Variants of a minibinder against a Bordetella HPt domain-containing protein

Target, an HPt domain-containing protein from Bordetella: MPMLLDLSTLTELYPGREGRRQFLQRALEIMREDRQALRDTLERHAYAEAGELAHRLQGSAAFLTGDPEQCAAILVPLEQAARKGLATVAQDTLATALSHLMALESAIEQEIQAD

Starting minibinder: SEIREALAEFFREARESLPDLGEEAIDRLRELARRHMRGEDPARTARRLRRLVKHLVQAIGAQNGMSEASAVMFEAAEDDDQLEELIEEIAASN

Here is the predicted structure of the unmutated complex.
């Protein structure tokens, strides 16, 4: 199940379209930067740093989706594997996390472009 | 005050758990609180502030478990009298 952007809460918090769009643009930048850093740290075997990035991405996603249980189910396994310094993070765990994060980022981008 | 101390700790938790996005949410809380203190649509600004506080508590708590600071913030957001004190403290924070 893909992560779903919580538009109703965001619209309540940012009722002006421009303010909401600016917030979402900032959120998209943060998510993309952290996701790219997560990939880079895992490739460099900087596992403590990767664990921290996975934890931060979990928080950001939970806030944007309003569904912290779903976000934890996707990102905590990756965070735990990284924090334990496992030489090989399970490929399915990483692929699942990246796929869901990219889908959430795409949903944010679609909302930024919508009228 | 208890709300003031909890607020400072809550903001630190938000920044730690929700990096730059947490900072954006804190700035939004301050904006709403200051608008409320100026009398700008007070019922609506209070409602939005209450919603944002609860949303942040939920996101942070799921990552780290419910801290004492987050519990104080959630309770203050639920109670109309405490909400006014919370709004005053957010508006004065920095």
């Amino acid at each position: 199940m893909p992560m779903l952007l919580d538009l109703s809460t965001l619209t309540e918090l940012y009722p002006g379209r421009e303010g909401r769009r600016q917030f979402l643009q900032r959120a998209l930048e943060i998510m993309r930067e952290d996701r790219q850093a997560l990939r880079d740290t895992l490739e460099r075997h900087a596992y403590a740093e990767a664990g921290e990035l996975a934890h931060r991405l979990q928080g950001s996603a939970a806030f944007l989706t309003g569904d912290p249980e779903q976000c934890a189910a996707i990102l905590v396994p990756l965070e735990q594997a990284a924090r334990k310094g496992l030489a090989t993070v399970a490929q399915d765990t990483l692929a699942t996390a990246l796929s869901h994060l990219m889908a959430l980022e795409s949903a944010i981008e679609q909302e930024i472009q919508a009228d | 005050s208890e709300i003031r101390e909890a607020l400072a700790e809550f903001f630190r938790e938000a920044r730690e758990s929700l990096p730059d996005l947490g900072e954006e949410a804190i700035d939004r809380l301050r904006e709403l609180a200051r608008r409320h203190m100026r009398g700008e649509d007070p019922a609506r600004t209070a409602r939005r502030l209450r919603r944002l506080v609860k949303h942040l508590v939920q996101a942070i708590g799921a990552q780290n478990g419910m801290s004492e600071a987050s519990a104080v913030m959630f309770e203050a957001a639920e109670d109309d009298d405490q909400l006014e004190e919370l709004i005053e403290e957010i508006a004065a924070s920095n």

All structures and binding effects described here are computed, not measured.

Trial 1. The binder receives D20W and A62T. Its D20, in helix 2, forms a salt bridge with target R26 and touches I30, while its A62, in helix 3, rests on target P68. The pair is predicted to leave binding about the same and is not kept. W20 trades the salt bridge for packing against target F23, R26, A27 and I30, and T62 still meets P68. Some neighbouring contacts disappear, so gains and losses may cancel.

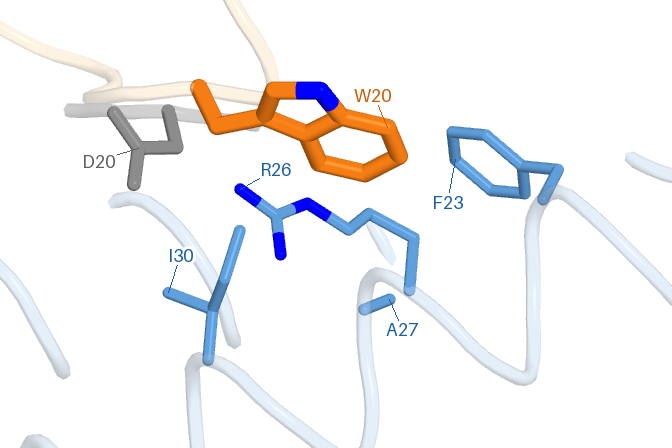
D20W beside target F23, R26, A27 and I30, with the old side chain gray, the new one orange and target residues blue. These views use one predicted model apiece and draw its polar contacts as dashes; the text goes by what most predictions agree on, which may be fewer bonds.

Trial 2. R47K alters a helix 3 arginine that only grazes target E12. No appreciable effect on binding is predicted, and the starting design stands. K47 forms a salt bridge with E12, which may be worth little because the old side chain already offers positive charge nearby.

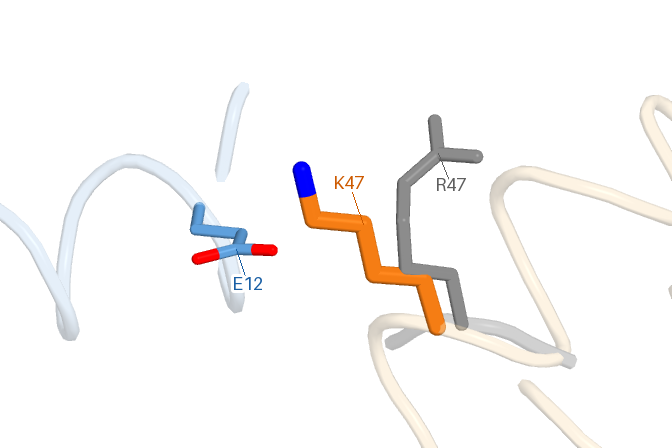
R47K with target E12.

Trial 3. A25L and R48Q are made together. Binder A25, in helix 2, scarcely reaches target F63; binder R48, in helix 3, hydrogen-bonds to the backbone of target E12 and lies against E12 and P15. The combination is predicted to improve binding greatly and becomes the best design so far. L25 contacts target F23 and F63, plausibly filling a hydrophobic gap that alanine leaves open. Q48 keeps the E12 contacts, and binder R44 now meets target P15. This trial alone cannot divide the credit.

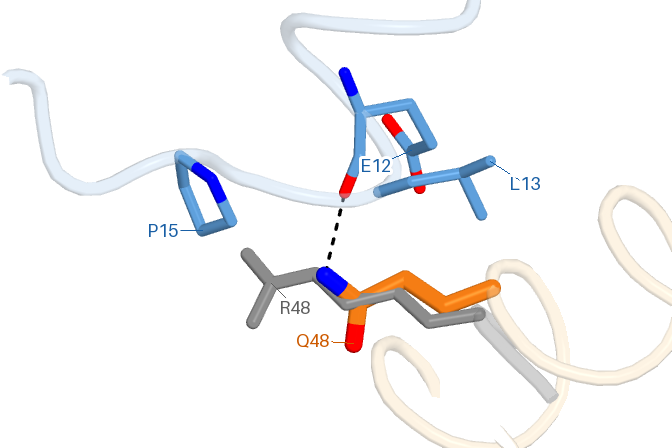
R48Q with target E12, L13 and P15.

Trial 4. L21F enlarges a helix 2 leucine seated among target F23, A27, I30 and S60. The change is predicted to impair binding and is dropped. F21 reaches target L64 but loses F23, suggesting that the large, rigid ring fits this pocket less well than leucine.

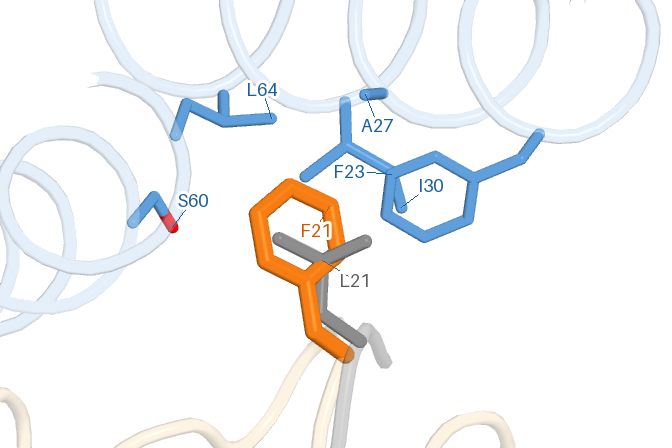
L21F among target F23, A27, I30, S60 and L64.

Trial 5. Q48R restores arginine in place of the glutamine that touches target E12 and bonds to its backbone. This reversal is predicted to impair binding, so Q48 stays. R48 makes the same bond and regains target P15, but other contacts lapse: binder L21 with target I30, binder R44 with P15, and the hydrogen bond from binder H55 to target T9. Glutamine thus contributes in its own right, perhaps by accommodating its neighbours better.

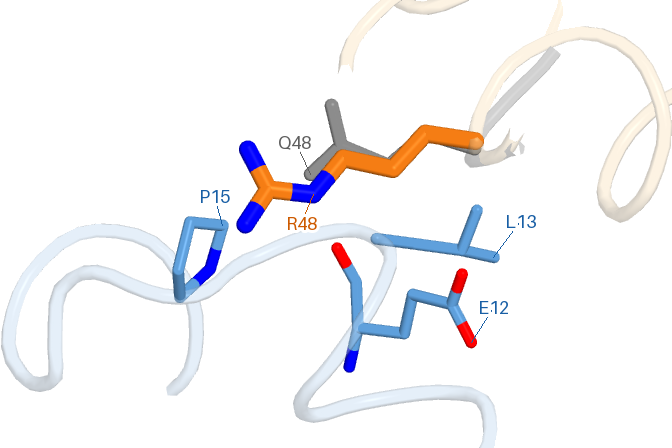
Q48R with target E12, L13 and P15.

Trial 6. L21A shortens the leucine that contacts target F23, A27, I30 and S60. It is predicted to impair binding severely and is discarded. A21 touches only F23, probably leaving most of a largely hydrophobic pocket empty.

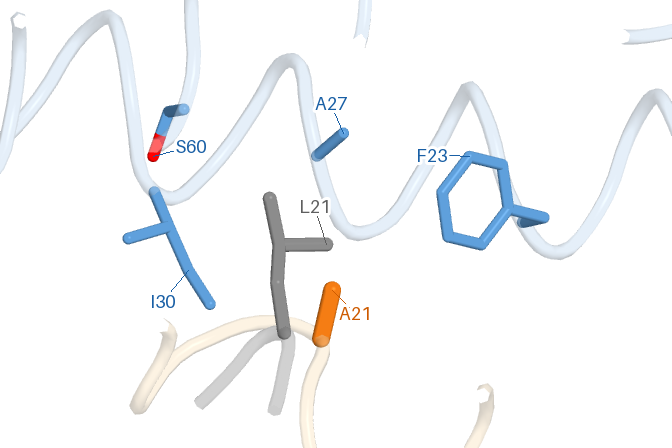
L21A among target F23, A27, I30 and S60.

Trial 7. Q63R replaces a helix 3 glutamine that lies against target H55 and G59 and hydrogen-bonds to the backbone of that histidine. Predicted binding is essentially unchanged, and Q63 is retained. R63 loses the backbone bond and forms a salt bridge with target E79, but also approaches the positive target R83, which may offset the attraction.

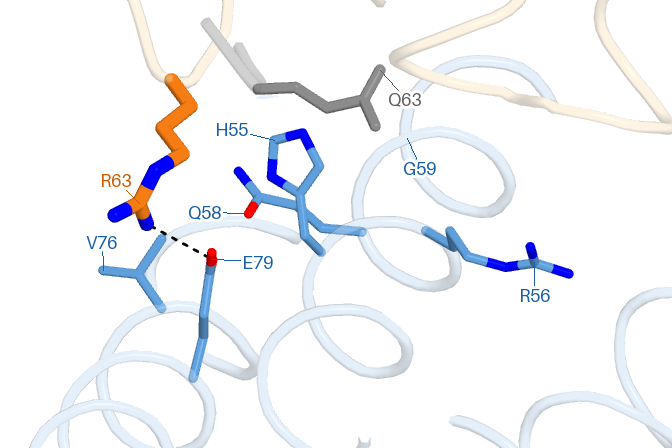
Q63R near target H55, R56, Q58, G59, V76 and E79.

Trial 8. D20E is combined with Q48L. In the best design so far, D20 touches target I30 and pairs with target R56, while Q48 bonds to the backbone of target E12. Together the changes are predicted to impair binding, and neither is kept. E20 pairs with target R26 but sits near the like charge of E33. L48 touches target P15, and its side chain cannot hydrogen-bond. Either the repulsion or the missing bond could be responsible.

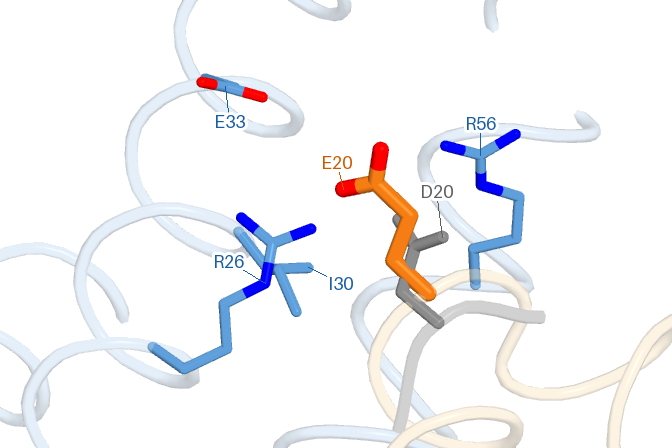
D20E with target R26, I30, E33 and R56.

Trial 9. Q58R and A62G both fall in helix 3, where binder Q58 only brushes target P68 and binder A62 rests on P68 while bonding through its backbone to target Q58. The pair is predicted to improve binding and is carried forward. Neither new residue makes much contact. Binder Q63 now meets target Q58, and binder H55 hydrogen-bonds to the backbone of target F63 instead of to T9. The helix may settle differently, but the contacts do not clearly explain the gain.

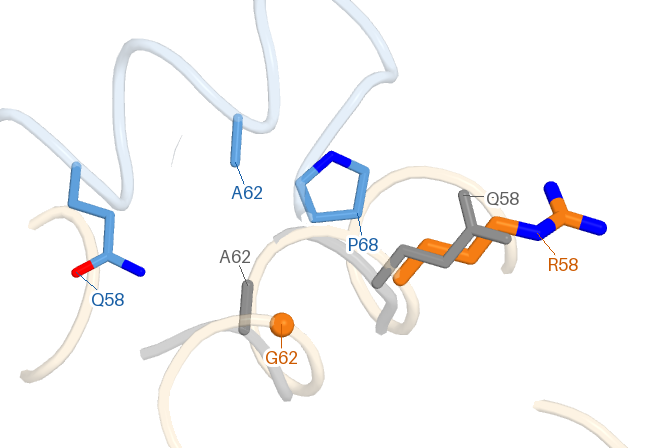
Binder changes A62G and Q58R near target Q58, A62 and P68.

Trial 10. L25F and L52H replace two binder leucines: L25 contacts target F23 and F63, and L52, in helix 3, contacts target L13 and F63. These changes are predicted to impair binding sharply, so both leucines remain. F25 loses F23, and H52 loses F63. A poorly fitting ring, a polar group on a hydrophobic surface, or both may account for the result.

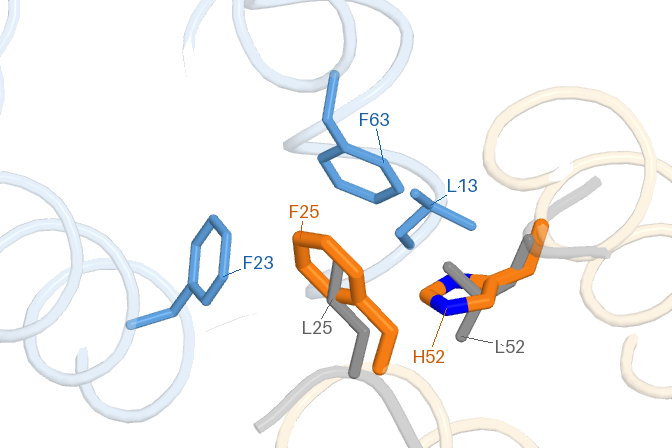
L52H and L25F with target L13, F23 and F63.

Trial 11. R28D is paired with A59S. Binder R28, in helix 2, hydrogen-bonds to the backbone of target L13 and lies against Y14; binder A59, in helix 3, touches target A62 and F63. The pair is predicted to impair binding greatly and is set aside. D28 bonds to target Y14 and pairs with R26, yet the L13 bond goes, as do polar contacts from binder R47, Q48 and R51 to target E12 and T9. S59 loses target A62. These losses apparently outweigh the new interactions, though neither change is tested alone.

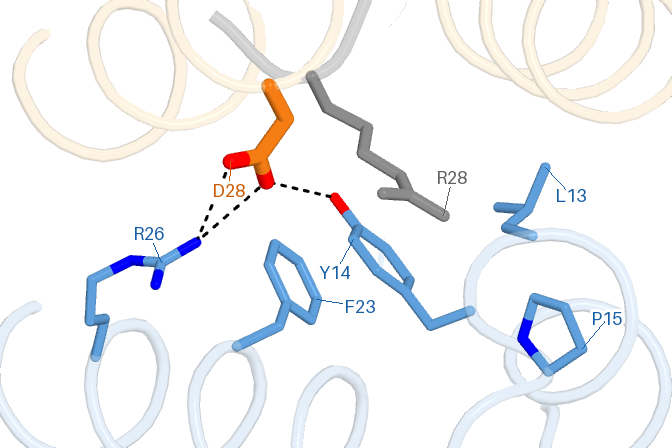
R28D with target L13, Y14, P15, F23 and R26.

Trial 12. L21E puts an acidic side chain where leucine meets target F23, A27, I30 and S60. It is predicted to impair binding strongly, and L21 stays. E21 hydrogen-bonds to S60 but abandons the nonpolar contacts. That bond is unlikely to repay the cost of placing a charge in such surroundings.

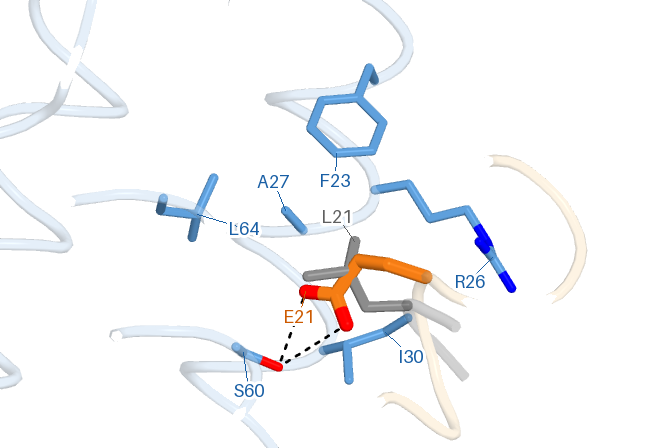
L21E among target F23, R26, A27, I30, S60 and L64.

Trial 13. R51V replaces a helix 3 arginine that hydrogen-bonds to target T9 and lies along T9, E12 and L13. Binding is predicted to hold steady, and the change is not adopted. V51 keeps only the L13 contact, which suggests that the arginine's other interactions add little net benefit.

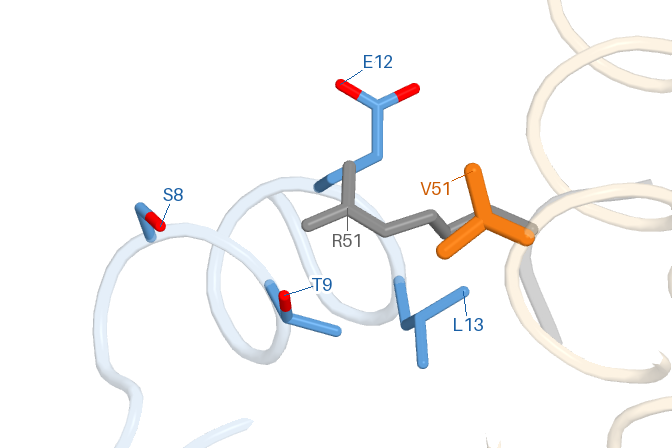
R51V with target S8, T9, E12 and L13.

Trial 14. L21H and R28Y alter the leucine among target F23, A27, I30 and S60 and the arginine that engages target L13 and Y14. Predicted binding stays about level, and the best design so far is unchanged. H21 keeps only A27 and S60, while Y28 preserves the L13 backbone bond and lies against both L13 and Y14. Tyrosine may compensate for a loss at position 21, or histidine may be tolerated there.

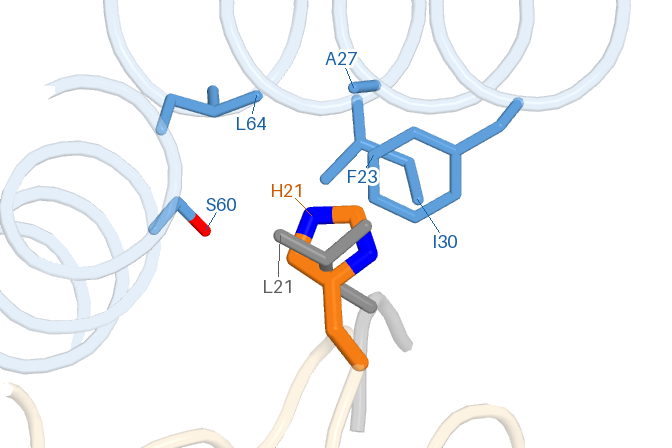
L21H among target F23, A27, I30, S60 and L64.

Trial 15. L25Y accompanies R44L. Binder L25 sits against target F23 and F63, whereas binder R44, in helix 3, now only skims target P15. The changes are predicted to impair binding by a wide margin and are not kept. Y25 still touches both phenylalanines, but binder L21 loses target F23, and L44 has no lasting target contact. Crowding by the ring would agree with trial 10, although both trials include a second change.

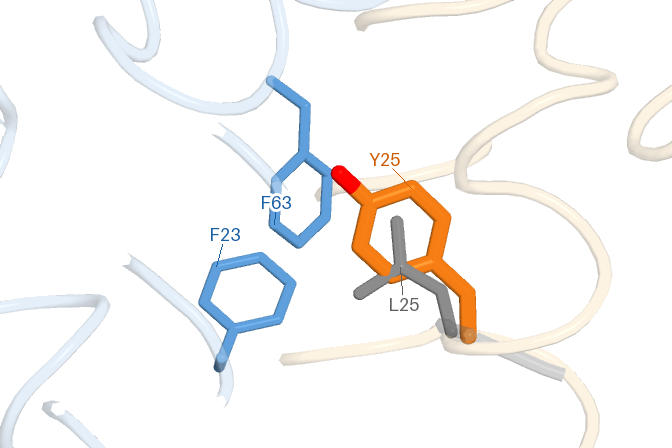
L25Y with target F23 and F63.

Trial 16. P19G replaces the proline in the loop between binder helices 1 and 2, which leans on target R56. The change is predicted to improve binding and is kept. G19 hardly reaches R56, but neighbouring binder L18 now contacts target S60 and hydrogen-bonds to it through its own backbone. Glycine's flexibility probably lets the loop adopt a shape that proline restricts.

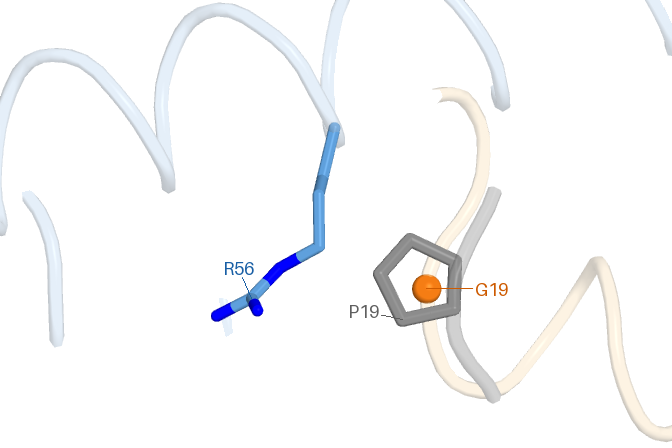
P19G with target R56.

The best design overall carries P19G, A25L, R48Q, Q58R and A62G. Together these are predicted to improve binding greatly over the start, with a confidently modelled interface.

Final design: SEIREALAEFFREARESLGDLGEELIDRLRELARRHMRGEDPARTARQLRRLVKHLVRAIGGQNGMSEASAVMFEAAEDDDQLEELIEEIAASN

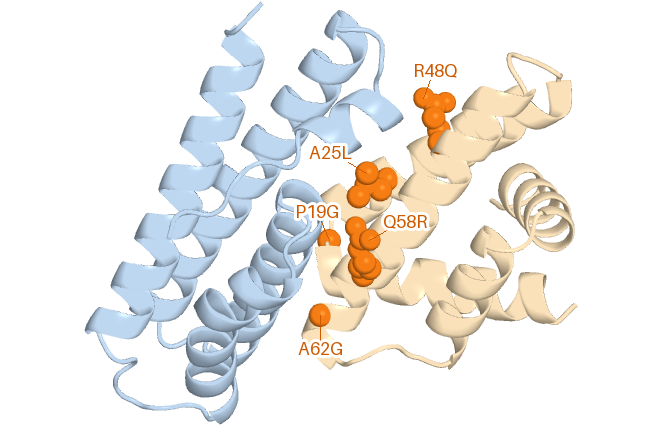
The final complex, with the target pale blue, the binder pale orange and side chains that differ from the start as orange spheres.

The predictions favor a binder that covers the hydrophobic surface around target L13, F23, A27, I30 and F63, here with leucines at 18, 21, 25, 52 and 56 and alanine at 59. Evidence is most direct for L21; the roles of L18 and L56 rest on modelled contacts alone. Around this core, binder R28, Q48, H55 and Q63 hydrogen-bond to the target backbone, and binder E24 pairs with target R26. Glutamine is preferred over arginine at binder position 48 and glycine over proline at 19, while R58 and G62 are favored as a pair. Positions 47, 51 and 63 tolerate the replacements tried.

The predictions disfavor alanine, glutamate or phenylalanine at binder position 21. With less certainty, because the changes come in pairs, they also disfavor aromatic rings at 25, polar residues at 52 and 59, aspartate at 28, and glutamate at 20 with leucine at 48. Close nonpolar fit and preserved backbone hydrogen bonds appear to matter more to this target than added salt bridges.